Changing a nanobody against a SpoIIAA-like protein

The surface this nanobody covers is mostly helical, with greasy leucine, isoleucine and methionine side chains lying among polar and acidic ones. It belongs to a SpoIIAA-like protein from Mariprofundus, and the sequence may represent just one domain. Nothing here is measured in the laboratory: structures and binding outcomes alike are computed.

Target sequence: MPHSIVWEPEGIFRAFSGIVSGEEILESNLVLYDDVRFESARYIINNFTEISGHAIEPDHLSAFASTDEMISQLKHEFKIALIVPQDAYVGLARRLCAITNNKLFEYRIFNTVDDARKWVKISSE

Starting nanobody: EVQLVESGGGLVQTGDSLRLSCAASGSTSPPQLAAWFRQAPGKQRELVARVMRSGNTAYADFAKVRFTISRDTAKQTVYLQMSSLRPEDTAVYYCAVLGLFDLYWGQGTQVTVSS

The two are predicted to dock like this:
């Protein structure tokens, strides 16, 4: 279940490939949230441009939202960028954004890494 | 399916201690994350403390000094030790546990702290 994680000075860049399951995302989230570097992180950029498919089900979406709610209450502002290059994936990404009901994690959908980078940090050049 | 039963609440006086327990049944796996929340009348539910599978803990500011979250994996039980209780700690306390992919909530236990 391939994905990569790069810790940056102020955030995280996570890139997925192949077929992405909800289990992979949830397990990855829990590892990230348990890392000491997460406390200083201001953003995560999730790059889905190289995936060939997904197996994300409604119960996974609920788990993501509930987990993020539990984590966000002890962390101030954190930006979550979702990079989805194809219209077929935009609906799933919007459902992820819509079911999260917390004000501390801010989610946004992008088509490119460059646009996501502009949004998550002002001085990313 | 996991079922959670909280216990240990009650009526106490300012300065007292209580230990809340949250027993999980129906699961053979340790939880990925366990937490205590509380909800006072007319307020939104707020996180008190959480513990990760690794043992790492985090606390809301109001709880950092006075409350301790812990767990006993052999008993599948999560505890909240509350000390130096104050009237503002009065709330229904809820246990929450993240299993493999589902978040489970207990039904709550009332803690009332009189002056």
């Amino acid at each position: 279940m391939p994905h990569s994680i790069v810790w940056e000075p102020e955030g995280i860049f996570r890139a997925f490939s192949g077929i992405v399951s909800g289990e992979e995302i949830l397990e990855s989230n829990l590892v990230l949230y348990d890392d000491v570097r997460f406390e200083s992180a201001r953003y995560i950029i999730n790059n889905f441009t190289e995936i060939s498919g997904h197996a994300i089900e409604p119960d996974h979406l609920s788990a993501f939202a509930s987990t993020d709610e539990m984590i966000s209450q002890l962390k101030h502002e954190f930006k979550i960028a979702l990079i989805v290059p194809q219209d077929a994936y935009v609906g799933l990404a919007r459902r992820l954004c819509a079911i999260t009901n917390n004000k501390l994690f801010e989610y946004r959908i992008f088509n490119t890494v460059d646009d996501a980078r502009k949004w998550v940090k002002i001085s990313s050049e | 399916e996991v079922q959670l039963v909280e216990s240990g609440g009650g009526l106490v006086q300012t300065g007292d201690s209580l230990r809340l327990s949250c027993a999980a049944s129906g699961s053979t796996s340790p939880p990925q994350l366990a937490a205590w929340f509380r909800q006072a009348p007319g307020k939104q539910r707020e996180l008190v403390a959480r513990v990760m599978r690794s043992g790492n803990t985090a606390y809301a500011d109001f709880a950092k000094v006075r409350f301790t979250i812990s767990r006993d994996t052999a008993k599948q039980t999560v505890y909240l030790q509350m000390s130096s209780l104050r009237p503002e700690d009065t709330a229904v306390y809820y246990c929450a546990v993240l299993g493999l992919f589902d978040l489970y909530w207990g039904q709550g236990t009332q803690v009332t702290v009189s002056s």

Residues are numbered sequentially along each chain, without an antibody numbering scheme. Every replacement is in the binder, and each mutant is compared with the parent sequence, meaning the best design so far.

In the binder's CDR3 loop, Leu98 rests on target Thr67, and Leu100 grazes target Leu26. Would you expect L98I with L100F to help this binder engage the target?

Prediction: No, engagement seems unaffected. Ile98 touches target Thr67 and Met70, while Phe100 only skims Leu26, Glu27 and Leu30. Exchanging these greasy side chains for others apparently offers little.

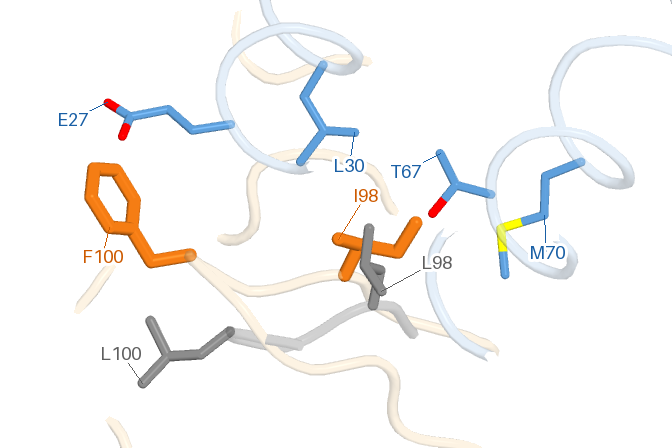
L98I and L100F near target Glu27, Leu30, Thr67 and Met70, with old side chains in gray, new ones in orange and target residues in blue. In every panel, a dashed line is a polar contact in that particular model; a bond that most other predictions lack is treated as absent in the text.

Binder Leu103, also in CDR3, lies against target Met70. Is the L103E mutant an improvement over the parent sequence?

Prediction: No, it's on par. Glu103 keeps the Met70 contact and forms a hydrogen bond with target Ser66, which may only repay the cost of partly shielding a charge from water.

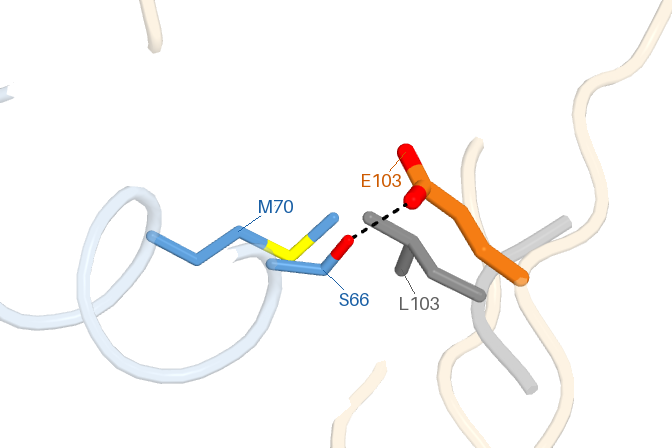
L103E beside target Ser66 and Met70.

In CDR2, binder Asn56 hydrogen-bonds to both the side chain and backbone of target Asp34, while CDR3's Leu103 touches target Met70. Do you think N56D with L103D pushes affinity up or down?

Prediction: Down, and far down. The mutant has no reliably modelled binding position, so its contacts cannot be read. Asp56 would put a negative charge beside target Asp34, a plausible cause, though L103D may contribute.

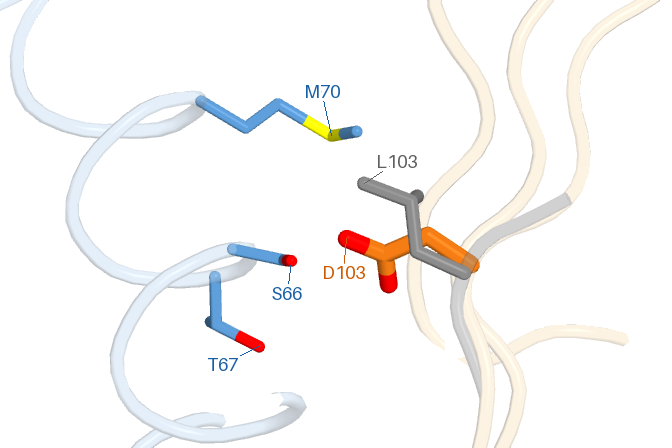
L103D with target Ser66, Thr67 and Met70.

Binder Asn56 bonds to target Asp34, and Phe101 in CDR3 covers target Glu23 and Leu26. What is your verdict on N56Y with F101L: a help, a hindrance, or neither?

Prediction: Neither, really. Tyr56 trades Asp34 for a hydrogen bond and packing with target Glu39, and Leu101 shifts to target His60. The new contacts may roughly compensate for the old.

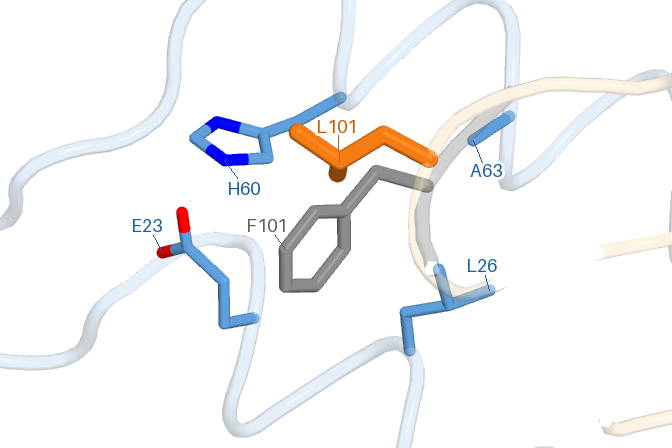
F101L with target Glu23, Leu26, His60 and Ala63.

Binder Leu100 makes only glancing contact with target Leu26. Does L100E improve complementarity at the interface?

Prediction: No, computed binding is essentially unchanged. Glu100 is just as loosely associated with Leu26, so its charge can probably stay in water.

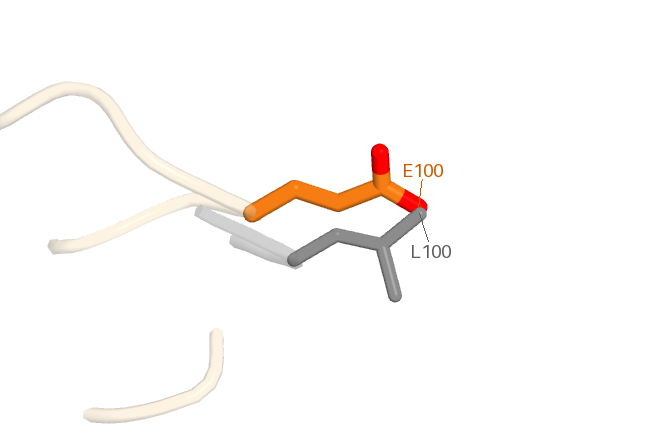
L100E, with no target residue near enough to draw.

In CDR1, binder Gln32 leans on target Leu30, while Ala34 has no lasting contact with the target. How does Q32M with A34S change affinity?

Prediction: It probably leaves it unchanged. Met32 leans on the same leucine and Ser34 finds no partner, so the interface has little new to work with.

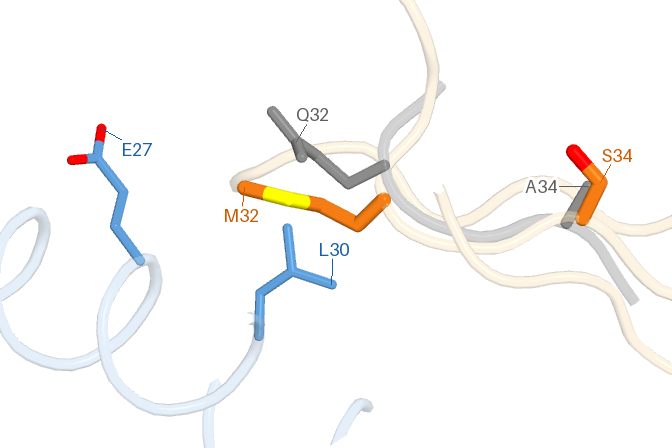
Q32M and A34S with target Glu27 and Leu30.

Would you expect L100M, replacing the CDR3 leucine that brushes target Leu26, to help engagement?

Prediction: No, it seems unaffected. Met100 lightly touches target Leu26 and Glu27. With aromatic, acidic and flexible greasy side chains all tolerated, this looks like a permissive edge position.

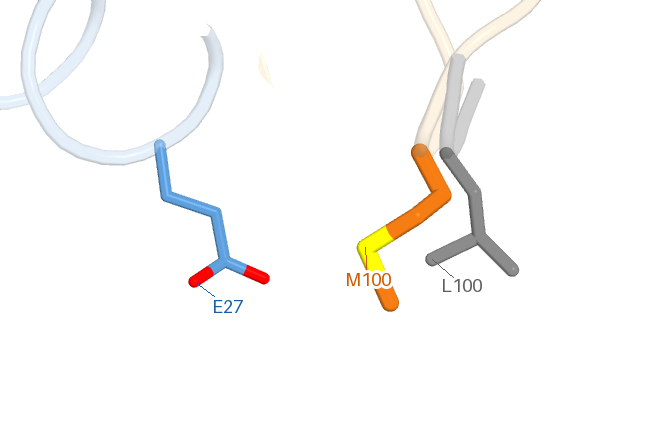
L100M near target Glu27.

Binder Leu98 sits against target Thr67 but has no polar group to offer its hydroxyl. Is the L98K mutant an improvement over the parent sequence?

Prediction: Yes, a large improvement. Lys98 lies along target Ser66, Thr67 and Met70 and hydrogen-bonds to Thr67. Elsewhere, binder Arg50 gains contact with target Leu74, Ser54 adds a backbone hydrogen bond with target Asp34, and Leu100 settles on target Leu26. Lysine probably suits this mixed patch because its hydrocarbon stem packs while its tip donates a hydrogen bond. L98K joins the parent sequence.

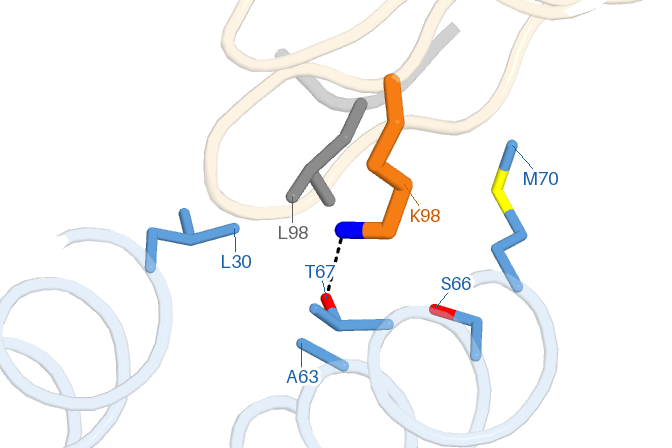
L98K among target Leu30, Ala63, Ser66, Thr67 and Met70.

Binder Asn56 still bonds to target Asp34, and Leu103 rests on target Met70. In your opinion, does N56D with L103K move affinity up or down?

Prediction: Sharply down. Lys103 keeps the Met70 contact and forms a salt bridge with target Glu69, but Asp56 loses its hydrogen bonds and sits close to the similarly charged Asp34. Repulsion is the likely problem, in keeping with the earlier Asp56 mutant, though neither isolates it.

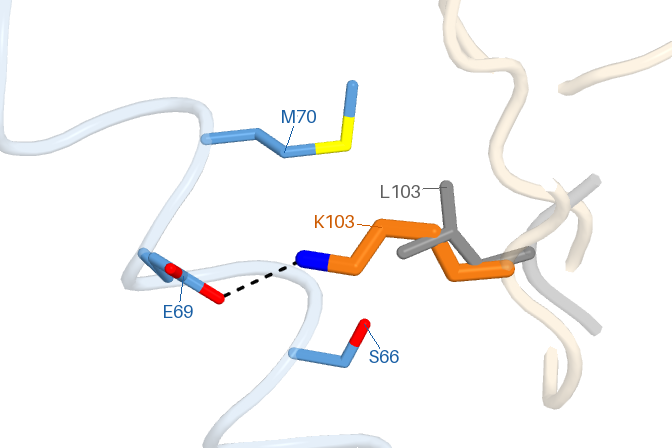
L103K with target Ser66, Glu69 and Met70.

The small binder residue Ala58, in CDR2, fits against target Leu74. Is A58Y a help, a hindrance, or neither?

Prediction: Neither. Tyr58 rests on target Gln73 and hydrogen-bonds to its backbone. However, binder Leu47 loses its own bond to Gln73, both Leu47 and Arg50 leave target Leu74, and binder Lys64 approaches the like charge of target Lys75. Gains and losses appear to cancel.

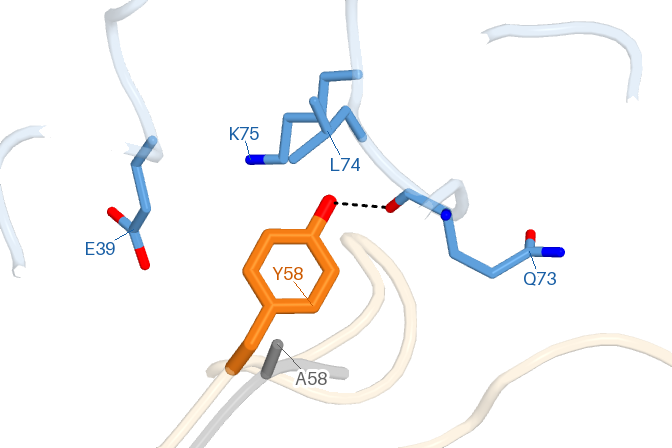
A58Y with target Glu39, Gln73, Leu74 and Lys75.

In CDR2, binder Arg50 lies over target Ile71 and Leu74 and hydrogen-bonds to the Ile71 backbone, while Tyr59 skims Leu74. Does R50K with Y59N improve complementarity?

Prediction: No, modelled binding worsens. Lys50 retains only Leu74, and Asn59 remains marginal. Losing arginine's reach to Ile71 is a reasonable explanation, but the tyrosine's removal could matter too.

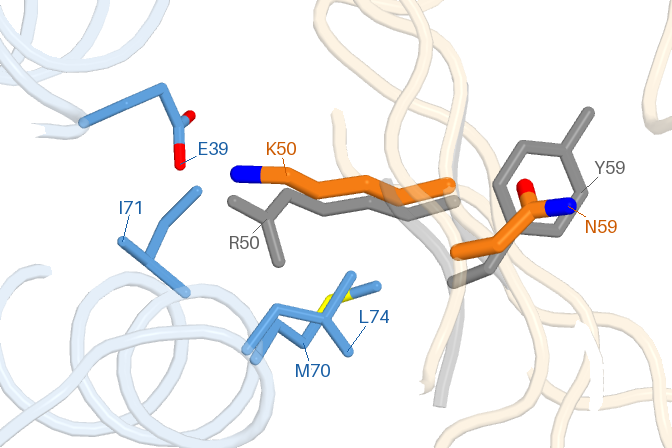
R50K and Y59N with target Glu39, Met70, Ile71 and Leu74.

Binder Gln32 touches target Leu30, and Asn56 bonds only to target Asp34. How does Q32Y with N56R change affinity?

Prediction: It probably raises it. Tyr32 stays on Leu30. Arg56 forms salt bridges with target Asp34 and Glu39, hydrogen-bonds to the backbone of Tyr33 and Asp34, and lies against Val36 and Glu39. A long, positive side chain seems well matched to this acidic patch, although its share cannot be separated from the tyrosine's. Both replacements enter the parent sequence.

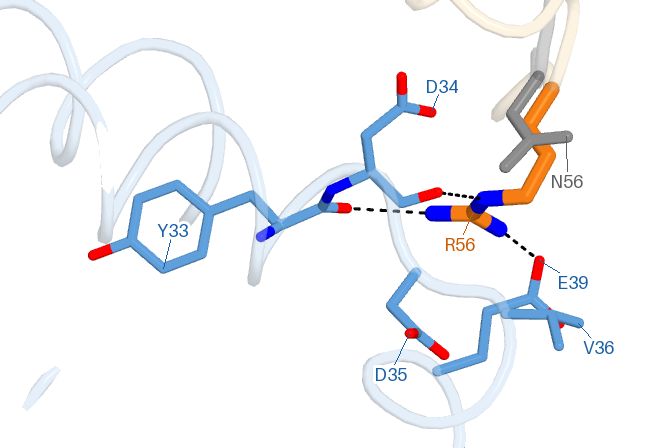
N56R with target Tyr33, Asp34, Asp35, Val36 and Glu39.

Binder Ser54, in CDR2, hydrogen-bonds to target Asp34 through side chain and backbone, and Lys98 packs on target Ser66 and Thr67, bonding to the latter. Would you expect S54H with K98V to help engagement?

Prediction: No, it should hinder it severely. No dependable bound arrangement emerges. Valine lacks lysine's reach and polar tip, and histidine is much bulkier than serine, so either or both could be responsible.

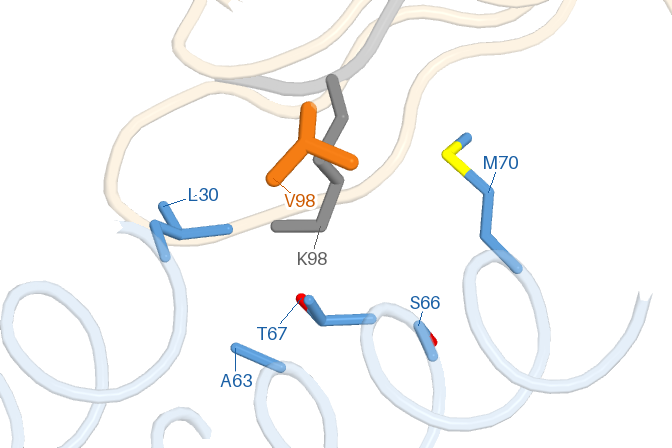
K98V with target Leu30, Ala63, Ser66, Thr67 and Met70.

Binder Arg56 bridges target Asp34 and Glu39, while Tyr59 just reaches target Leu74. Is the mutant with R56D and Y59R an improvement over the parent sequence?

Prediction: No, it's a step backward. Asp56 hardly meets Asp34, the salt bridges are gone, and Arg59 stays peripheral. Charge reversal at 56 is the likelier cause, though both mutants lacking Tyr59 also fare worse.

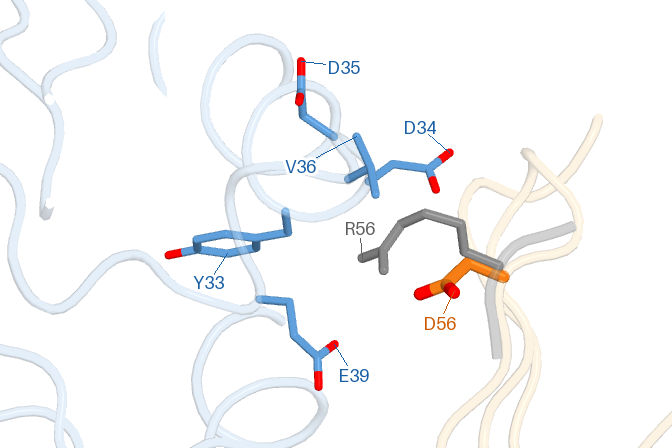
R56D with target Tyr33, Asp34, Asp35, Val36 and Glu39.

Binder Leu33, in CDR1, contacts target Met70 and Ile71, and Phe101 covers target Glu23, Leu26 and His60. Would you say L33I with F101L sends affinity up or down?

Prediction: Up. Ile33 adds target Leu30 to its partners, while Leu101 only brushes Leu26, His60 and Ala63. Binder Tyr32 gains a hydrogen bond to target Glu27 and Leu100 reaches target Glu23, though Leu103 leaves Met70. The branched isoleucine may fit the greasy patch better, or the smaller Leu101 may let its neighbors settle. Both are carried forward.

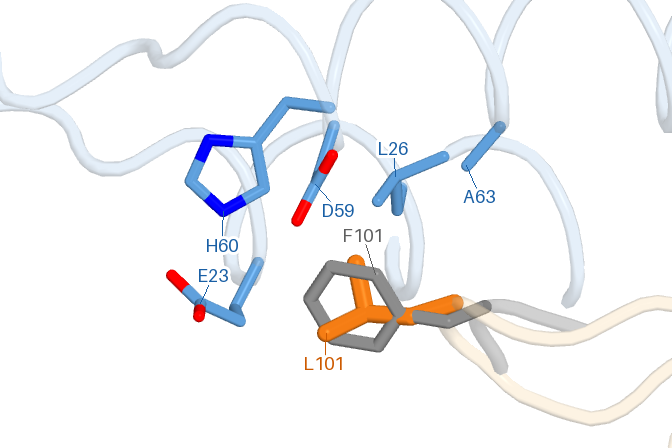
F101L with target Glu23, Leu26, Asp59, His60 and Ala63.

The hydroxyl and backbone of binder Ser54 both bond to target Asp34. What is your verdict on S54I: help, hindrance, or neither?

Prediction: A major hindrance. Ile54 keeps the backbone bond but presses a greasy side chain against the carboxylate. Binder Arg56 also loses its salt bridge to Asp34, and Tyr32 its bond to target Glu27. A small hydrogen-bond donor here seems to support the surrounding network.

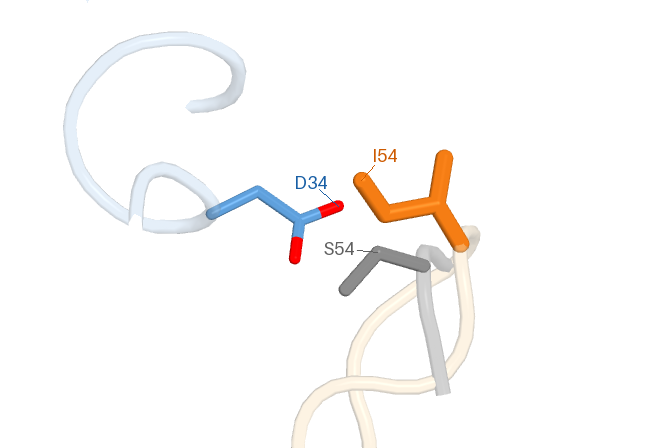
S54I beside target Asp34.

Binder Lys98 runs along target Ser66, Thr67 and Met70, bonding to Thr67. Does K98R improve complementarity?

Prediction: No, expected binding stays about the same. Arg98 hydrogen-bonds to Ser66 and Thr67 and rests on target Ala63 and Met70. It apparently does lysine's job, with a long stem and a donor tip, so the parent sequence keeps Lys98.

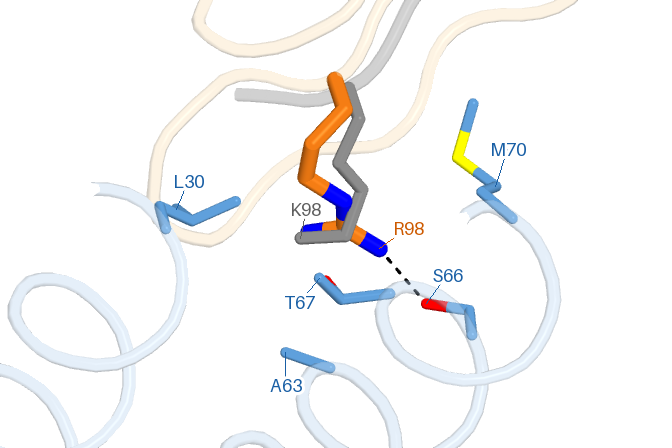
K98R among target Leu30, Ala63, Ser66, Thr67 and Met70.

Binder Met52, in CDR2, nestles against target Tyr33, Asp34 and Ile71. How does M52R change affinity?

Prediction: It probably lowers it. Arg52 gains a salt bridge to target Glu39 and a hydrogen bond to the Tyr33 backbone, but no longer packs on Tyr33 or Ile71. Binder Phe37 leaves target Met70, and the bonds from binder Tyr32 to Glu27 and Leu47 to Gln73 disappear. Snug nonpolar packing seems more valuable here than another charge pair.

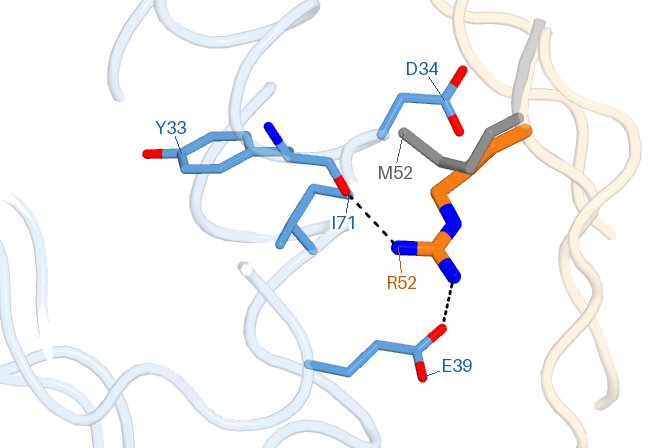
M52R with target Tyr33, Asp34, Glu39 and Ile71.

Binder Ala34, in CDR1, has no steady partner on the target. Would you expect A34S alone to help engagement?

Prediction: No, engagement seems unaffected. Ser34 also stays clear of the target, presumably leaving its hydroxyl nothing to add.

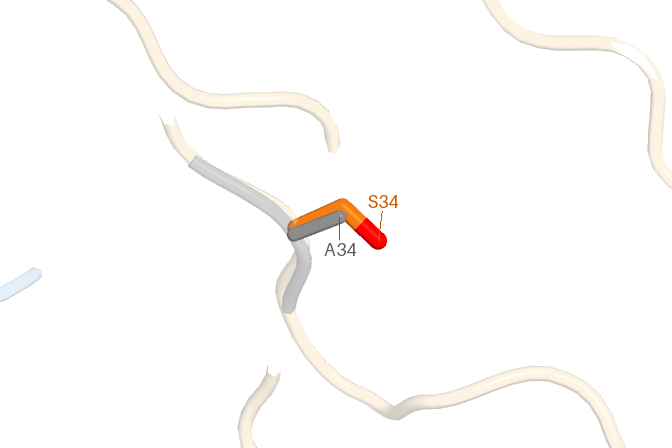
A34S, with no target residue close enough to show.

The best design overall carries Q32Y, L33I, N56R, L98K and F101L. It is predicted to bind far better than the starting nanobody, and its interface is modelled with confidence.

Final sequence: EVQLVESGGGLVQTGDSLRLSCAASGSTSPPYIAAWFRQAPGKQRELVARVMRSGRTAYADFAKVRFTISRDTAKQTVYLQMSSLRPEDTAVYYCAVKGLLDLYWGQGTQVTVSS

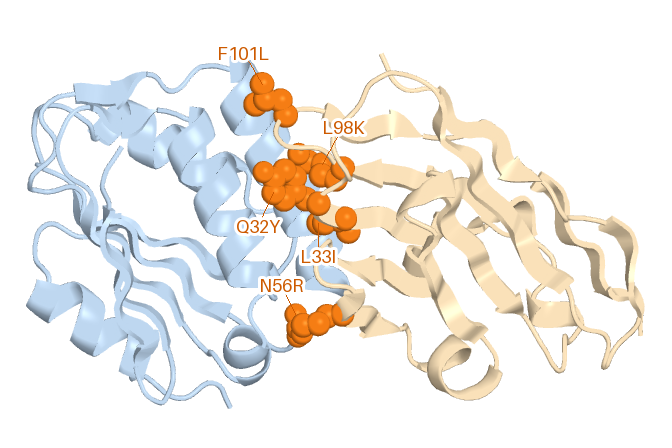
The final complex, with the target pale blue, the binder pale orange and side chains that differ from the start as orange spheres.

What does this target want from a binder? The predictions favor nonpolar packing on target Leu30, Met70, Ile71 and Leu74, supplied by binder Tyr32, Ile33 and Met52, the stem of Arg50, Ala58, and framework residues Phe37 and Leu47. Beside target Ser66 and Thr67, they favor a long side chain with a donor tip at binder position 98, either lysine or arginine. At target Asp34 and Glu39, they favor a small donor, serine, at binder position 54 and a positive arginine at 56, although Arg56 arrives together with Tyr32.

The predictions argue against aspartate at 56, a bulky greasy residue at 54, arginine in place of Met52, and replacing Arg50 and Tyr59 together. Binder positions 34 and 100 tolerate the replacements tried, and the new hydrogen bonds from Tyr58 or Glu103 bring no computed gain. An added polar contact looks most useful when it preserves the packing around it.